Student: The target is a PilZ domain-containing protein from Shewanella: MGDDNVESFKERRTSLRVDLESEEVRLGWQDKDEQLRTDTATCVDLSRKGLLFEYRQPFPQGALVEVTFNSGSDAQNTVKGQVCRCTESQTGYRIALQLF

The starting antibody Fv, numbered sequentially along each chain, is: VH: DVQLQESGPSLVKPSQTLSLTCSVTGDSITNNAWSWIRKFPGNRLEYMGYVANGDGAYYNPSLKSRISITRDTSKNQYYLDLNSVTTEDTATYYCANIFGQYWGQGTLVTVSA VL: DIVLTQSPATLSVTPGNSVSLSCRASQSIEYKLHWYQQKSHESPRLLIKYASERESGIPSRFRGRGRGTRFRLSINSVETEDFGMYFCQQDATAHFTFGGGTKLEIK

Here is the predicted structure of the unmutated complex.
Amino acid sequence: MGDDNVESFKERRTSLRVDLESEEVRLGWQDKDEQLRTDTATCVDLSRKGLLFEYRQPFPQGALVEVTFNSGSDAQNTVKGQVCRCTESQTGYRIALQLF
Amino acid sequence: DVQLQESGPSLVKPSQTLSLTCSVTGDSITNNAWSWIRKFPGNRLEYMGYVANGDGAYYNPSLKSRISITRDTSKNQYYLDLNSVTTEDTATYYCANIFGQYWGQGTLVTVSA
Amino acid sequence: DIVLTQSPATLSVTPGNSVSLSCRASQSIEYKLHWYQQKSHESPRLLIKYASERESGIPSRFRGRGRGTRFRLSINSVETEDFGMYFCQQDATAHFTFGGGTKLEIK
Repeated sequence: MGDDNVESFKERRTSLRVDLESEEVRLGWQDKDEQLRTDTATCVDLSRKGLLFEYRQPFPQGALVEVTFNSGSDAQNTVKGQVCRCTESQTGYRIALQLF
Repeated sequence: DVQLQESGPSLVKPSQTLSLTCSVTGDSITNNAWSWIRKFPGNRLEYMGYVANGDGAYYNPSLKSRISITRDTSKNQYYLDLNSVTTEDTATYYCANIFGQYWGQGTLVTVSA
Repeated sequence: DIVLTQSPATLSVTPGNSVSLSCRASQSIEYKLHWYQQKSHESPRLLIKYASERESGIPSRFRGRGRGTRFRLSINSVETEDFGMYFCQQDATAHFTFGGGTKLEIK
């Protein structure tokens, strides 16, 4: 993957982010009381190393989060990661995961 | 390819501390969370705990008073320290990432006087 | 603690036949149930994650299903390389636990 692939990847990544269009995903995590939580959220951006989603509540840095695409279908795919950034937005929070 | 390798003593005396190292190659340990699992004689598996970024750790409640899992990002290694061992701690110890995609080969540790 | 009960403890099968292994959780773990294979003198190998998602490189003859408290691992047309121990594991709470295992052996 030379320099041409790097430029193509950046271009495709930018295009991928636009093409992802607010996809609904299922979140899974454990709260501070170790209770299992499940809810839906909006995936804003997805790359090989990271996932950005919007949700109505914040997540602490370091929290482990599961994100499921296409829940309940034979195309279902679950990724896991750790929260590396959480910032406020006008409608809630934007949470960045470093994917494992 | 991510690879994990356990190292440390194969024999530890009762009341001593069992100390093991997991060396990770093929990726930075900051890209995952890392666990220790042990297998007792008789094929019973026990999850011991994990360590994650920010050096946050989770420990199995039955071990919480005796266990420490730490990491050194500059060496790309993480560690198990289990204090005050007894013969009941004899097991094969495995390092693995938290979600079980990568495992070391395992190392048998015998606790014996 | 969430207790995972696997049955049967031992399952004898002739290669080519199909089997089904059971894992029951003491409380609902939704779909947070994972299956591992461990052959003699080897490390555990992740087969199925989240009840039904096959890990990369796992043959399609391995299929998982279940939700809540009852889970099954099916192996269609068992091959000689499939003999060994099978463990279920849950991560629904921070205290991850394993089942006691099912030994799959040649009949």

Tutor: Every structure and binding verdict here comes from prediction, not measurement.

Student: Is H:N31T deleterious to binding?

Tutor: No, it is predicted to be neutral, so the starting design remains the template. In CDR-H1, H:N31 hydrogen-bonds to target Q98, while threonine only grazes that region. The bond seems dispensable. I prefix antibody residues with H: or L: and leave target residues bare.

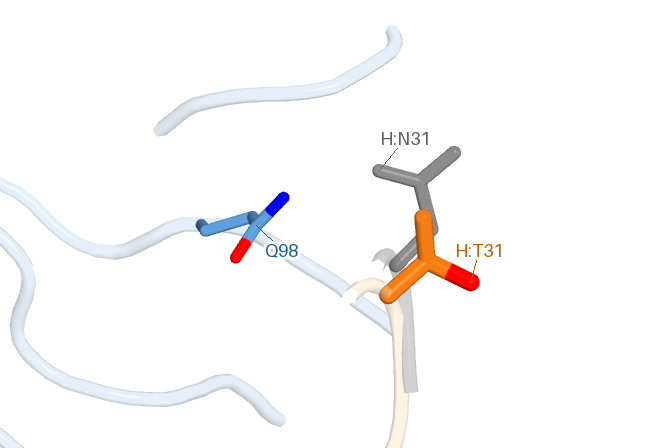
H:N31T beside Q98, with the old side chain gray, the new one orange and the target blue. Dashes in these pictures mark polar contacts in a single prediction; a bond that most other predictions lack is treated as absent in the text.

Student: Does H:F99W/L:E53Q outperform the template?

Tutor: No, it is predicted to underperform. Tryptophan in CDR-H3 gains packing against K80 and F100. In CDR-L2, however, L:E53 hydrogen-bonds to Q76 and T78, and glutamine keeps only the bond to the T78 backbone while adding one to N77. That thinner network may be the cost, though neither mutation is isolated.

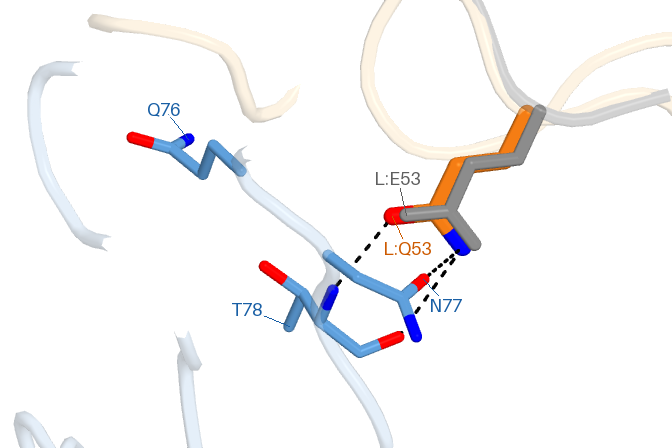
L:E53Q with Q76, N77 and T78, the old binder overlaid on the new pose.

Student: Would H:A33S make a stronger or a weaker candidate?

Tutor: Far weaker, it seems, with no reliable pose predicted. H:A33 only brushes F100, so its contacts hardly explain this. Perhaps a hydroxyl is poorly tolerated beside that hydrophobic ring.

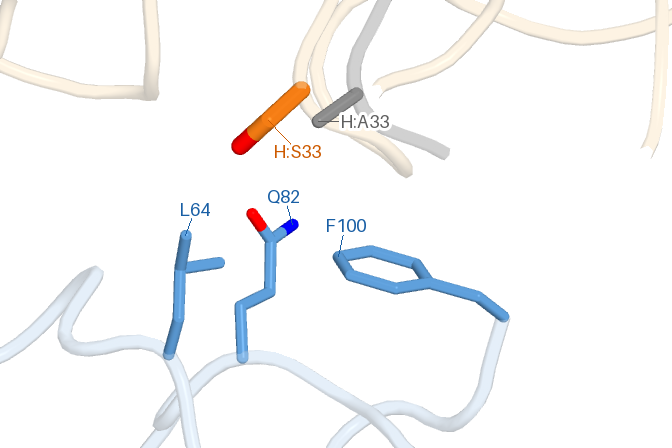
H:A33S with L64, Q82 and F100.

Student: Is L:E30W/L:E53L deleterious?

Tutor: Yes, severely so in the prediction, which finds no trustworthy pose. Leucine cannot make the side-chain hydrogen bonds of L:E53, and tryptophan adds bulk in CDR-L1 where L:E30 just reaches T38. Either could be responsible.

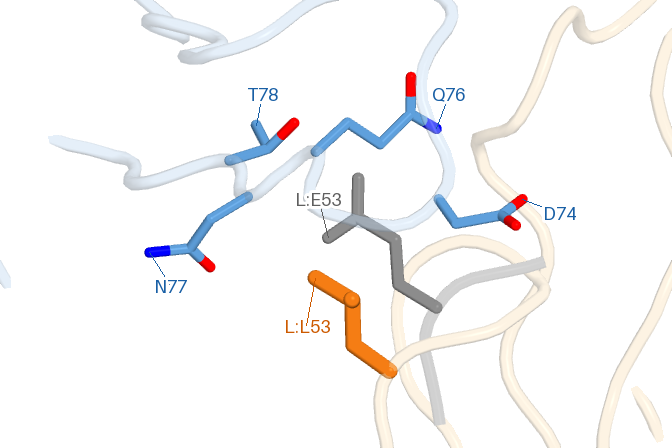
L:E53L with D74, Q76, N77 and T78.

Student: Does H:Y58H/L:Y50E outperform the template?

Tutor: Yes, it is predicted to, and it becomes the template. Histidine in CDR-H2 turns a marginal contact with E34 into a hydrogen bond. In CDR-L2, glutamate gives up the tyrosine's hydrogen bond to E66 and sits near that like charge, but it forms a salt bridge with K80 and still rests on T78. Either new pairing could account for the gain.

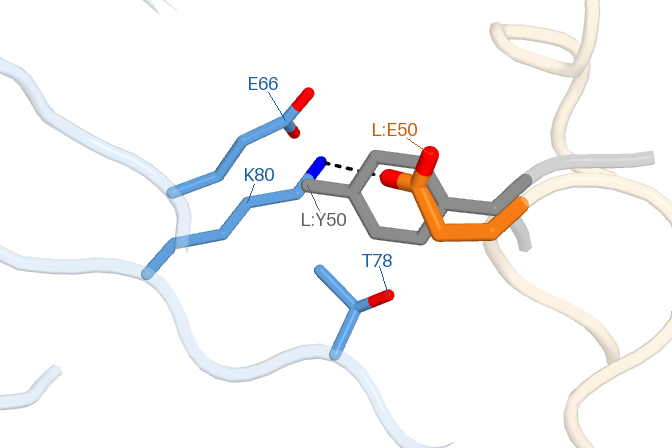
L:Y50E with E66, T78 and K80.

Student: Would H:Y50L be stronger or weaker?

Tutor: Much weaker, it seems, and the model cannot place it with confidence. This CDR-H2 tyrosine lies against L64. Leucine is hydrophobic too, so the ring's shape or its hydroxyl may be what matters.

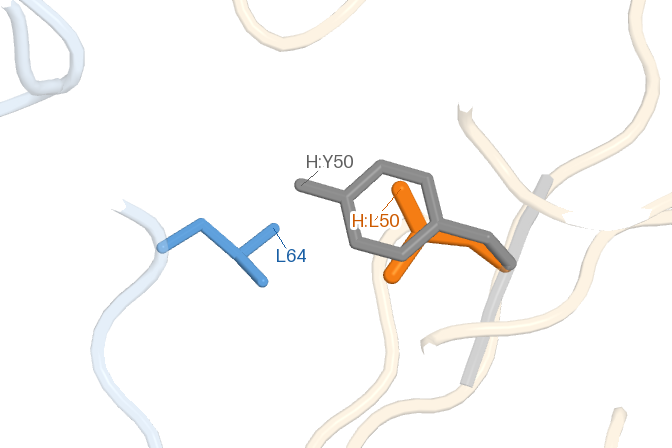
H:Y50L with L64, the variant overlaid on the earlier design's pose.

Student: Is H:N53L/H:G54D deleterious?

Tutor: No, it is predicted to be neutral, and the template stays. Leucine trades the hydrogen bond to Q82 for packing against Q61, G62 and Q82, which may compensate. Aspartate skims Q61 and G62, where glycine has no steady contact.

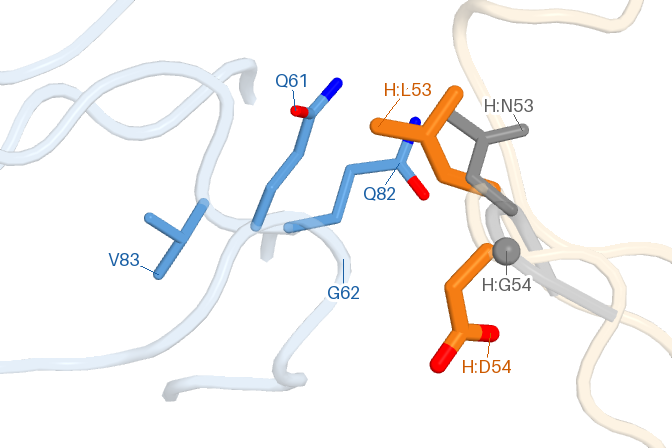
H:N53L/H:G54D with Q61, G62, Q82 and V83.

Student: Does H:G54D/L:E50Y outperform the template?

Tutor: No, it is predicted to underperform. The restored tyrosine regains its hydrogen bond and packing with E66, but the glutamate's salt bridge to K80 goes. H:D54 makes no steady contact, and the bonds from H:N53 to Q82 and from the L:A92 backbone to Q30 disappear. The loss cannot be pinned on one mutation.

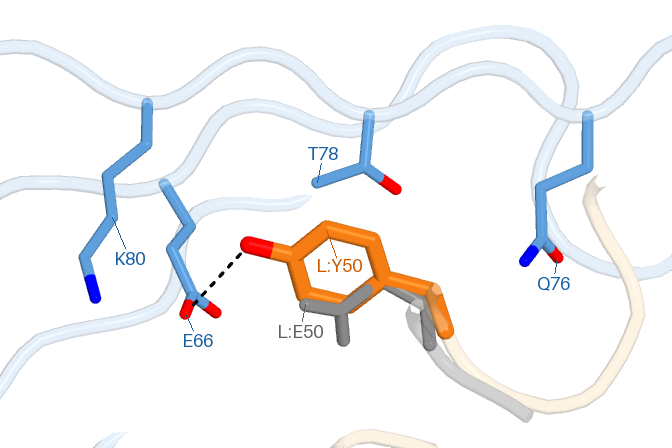
L:E50Y with E66, Q76, T78 and K80.

Student: Would H:N31D/H:F99V/L:E50Y/L:E55V be stronger or weaker?

Tutor: Stronger, it seems from the prediction, and it becomes the template. H:D31 keeps the bond to Q98, and the smaller H:V99 still nestles against K80 and F100. L:Y50 again trades the K80 salt bridge for E66 contacts, while L:55 has no steady contact either way. Nearby, L:K49 gains a hydrogen bond to N77. These contacts single out no cause, but L:E50Y now appears in both a better and a worse design, so its companions matter.

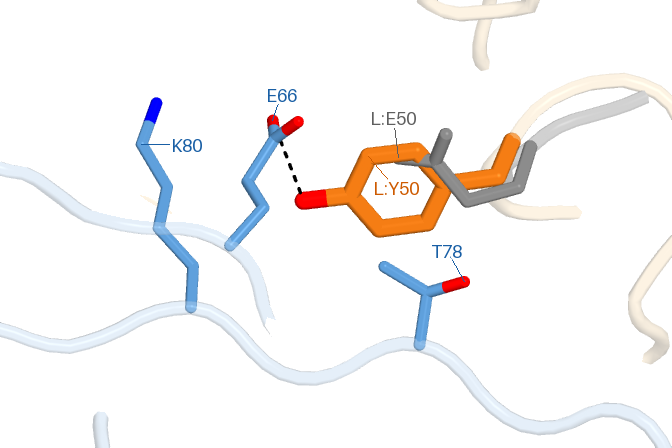
L:E50Y with E66, T78 and K80.

Student: Is H:A52L deleterious?

Tutor: No, it is predicted to be advantageous, and it is carried into the template. Alanine in CDR-H2 scarcely reaches Q82, whereas leucine packs against L64, a natural hydrophobic partner. The neighbors shift too: H:N53 and the H:T30 backbone leave their earlier Q82 contacts and bond to Q98, H:D31 forms a salt bridge with target K49, and L:Y50 loses its bond to E66. This mutation alone earns the credit, plausibly through the added packing.

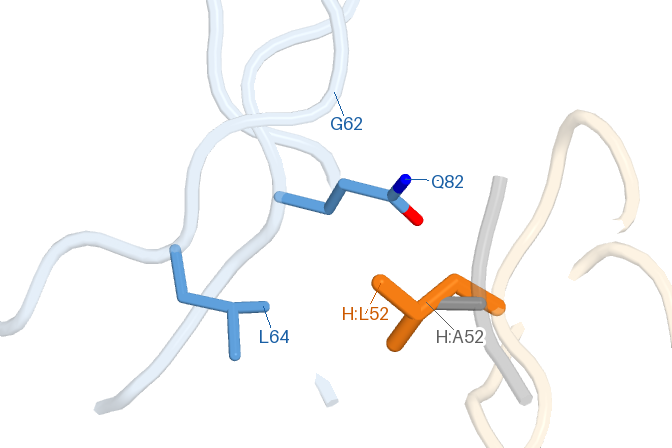
H:A52L with G62, L64 and Q82.

Student: Does H:D31N outperform the template?

Tutor: No, they are predicted to perform alike, so aspartate stays. Asparagine loses the salt bridge with target K49 and only grazes Q98, L99 and F100. That bridge apparently adds little.

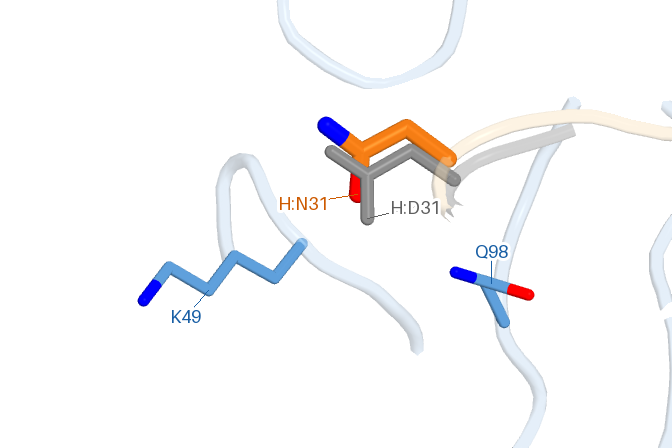
H:D31N with target K49 and Q98.

Student: Would H:Y50D/L:D91Y be stronger or weaker?

Tutor: Far weaker, it seems, with no dependable pose predicted. In CDR-L3, L:D91 forms a salt bridge with K80, despite lying near E66, and tyrosine cannot replace that charge. H:Y50 now only brushes L64, but replacing it with leucine is also very costly, so its loss might suffice here.

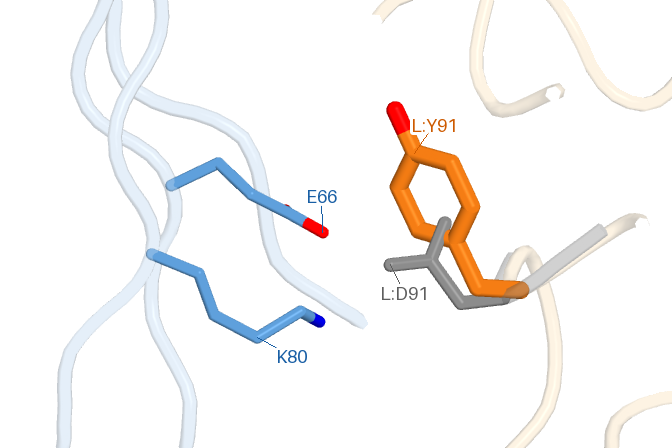
L:D91Y with E66 and K80, the variant overlaid on the earlier design's pose.

Student: Is L:S28W/L:E30N deleterious?

Tutor: No, it is predicted to be neutral, and the template is unchanged. Tryptophan, like serine, makes only glancing contact with L36. Asparagine loses the glutamate's packing on L36 but keeps the hydrogen bond to T38, which needs no charge.

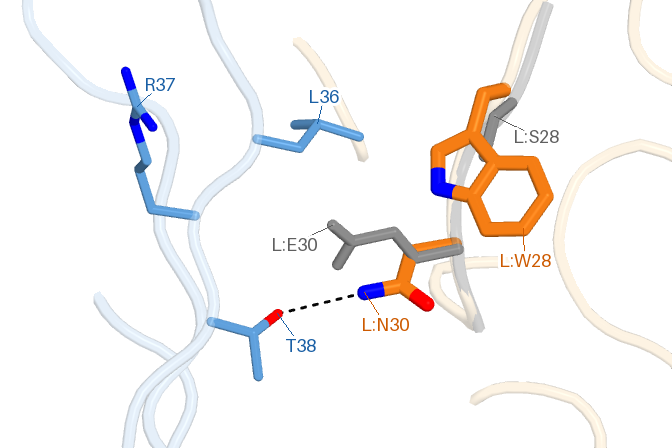
L:S28W/L:E30N with L36, R37 and T38.

Student: Does H:I98F/L:Y31R outperform the template?

Tutor: No, the predictions are about equal, so neither is kept. Phenylalanine in CDR-H3 extends the packing from F100 to L64 and K80. Arginine in CDR-L1 leaves R26, where the tyrosine rests, and hydrogen-bonds to T68 and T78. Meanwhile L:E30 loses its bond to T38, and gains and losses may cancel.

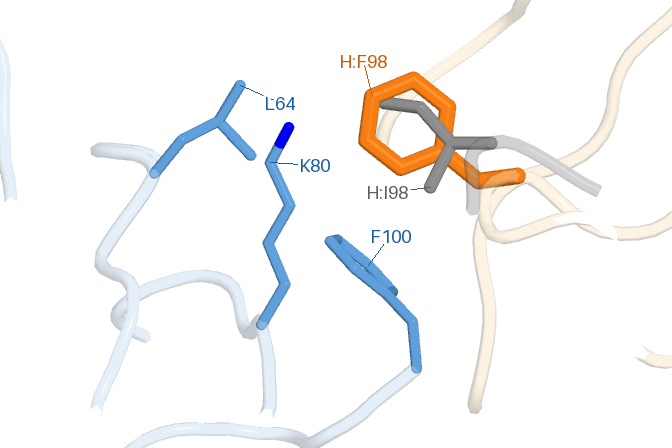
H:I98F with L64, K80 and F100.

Student: Would L:E30D/L:Y31F be stronger or weaker?

Tutor: Neither; it seems equivalent in the prediction, and the template stands. Aspartate swaps L36 and T38 for a salt bridge with R26, while the ring at L:31 moves from R26 to T78. This loop appears able to settle in several ways.

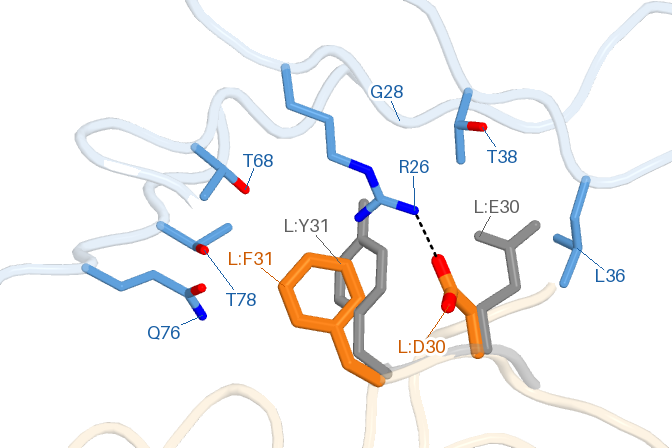
L:E30D/L:Y31F with R26, G28, L36, T38, T68, Q76 and T78.

Student: Is L:K49R deleterious?

Tutor: No, it is predicted to be neutral, and lysine stays. At this framework position, both long, basic side chains donate hydrogen bonds to N77 and the T78 backbone.

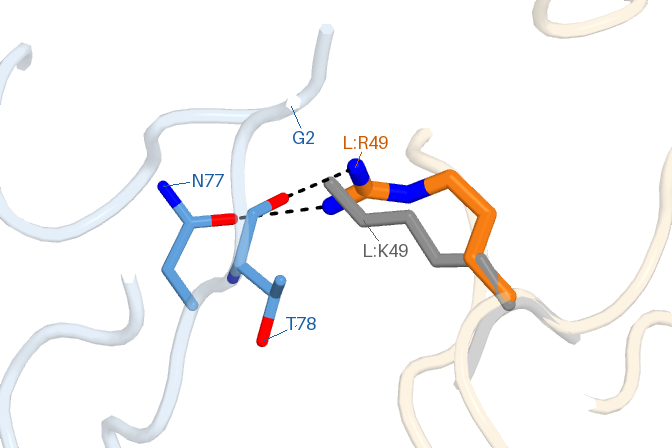
L:K49R with G2, N77 and T78.

Student: Which design is best overall?

Tutor: The one carrying H:N31D/H:A52L/H:Y58H/H:F99V/L:E55V, with L:50 back to tyrosine. It has a confidently modelled interface and is predicted to bind far better than the start.

Its sequence is: VH: DVQLQESGPSLVKPSQTLSLTCSVTGDSITDNAWSWIRKFPGNRLEYMGYVLNGDGAHYNPSLKSRISITRDTSKNQYYLDLNSVTTEDTATYYCANIVGQYWGQGTLVTVSA VL: DIVLTQSPATLSVTPGNSVSLSCRASQSIEYKLHWYQQKSHESPRLLIKYASERVSGIPSRFRGRGRGTRFRLSINSVETEDFGMYFCQQDATAHFTFGGGTKLEIK

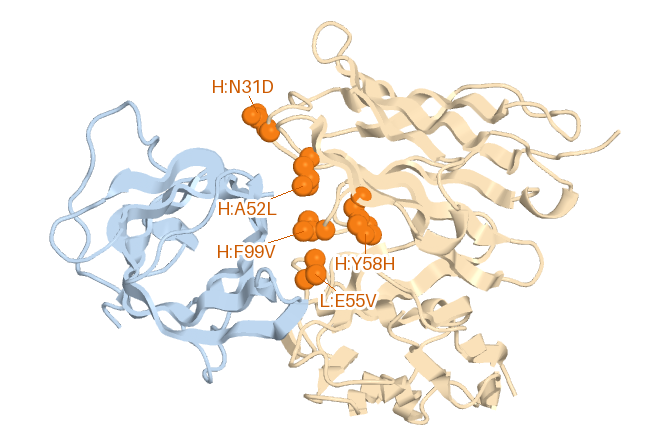
The final complex, with the target pale blue, the binder pale orange and side chains that differ from the start as orange spheres.

Student: What does this target want from a binder?

Tutor: The predictions favor hydrophobic cover for L64 and F100. Leucine at H:52 is the clearest gain, while H:N32, H:A33, H:I98 and H:V99 surround F100.

They also favor complementary charges, L:K32 for E66 and L:D91 for K80, with L:Y50 against E66 and T78. The stretch from Q76 to T78 suits hydrogen-bonding partners: glutamate at L:53 and lysine or arginine at L:49. There is more freedom at H:31, L:30 and L:31, where several polar residues, or a ring at L:31, are tolerated.

They argue against serine at H:33 and against replacing H:Y50. Changing L:E53 or L:D91 also looks risky, although that evidence comes only from paired mutations.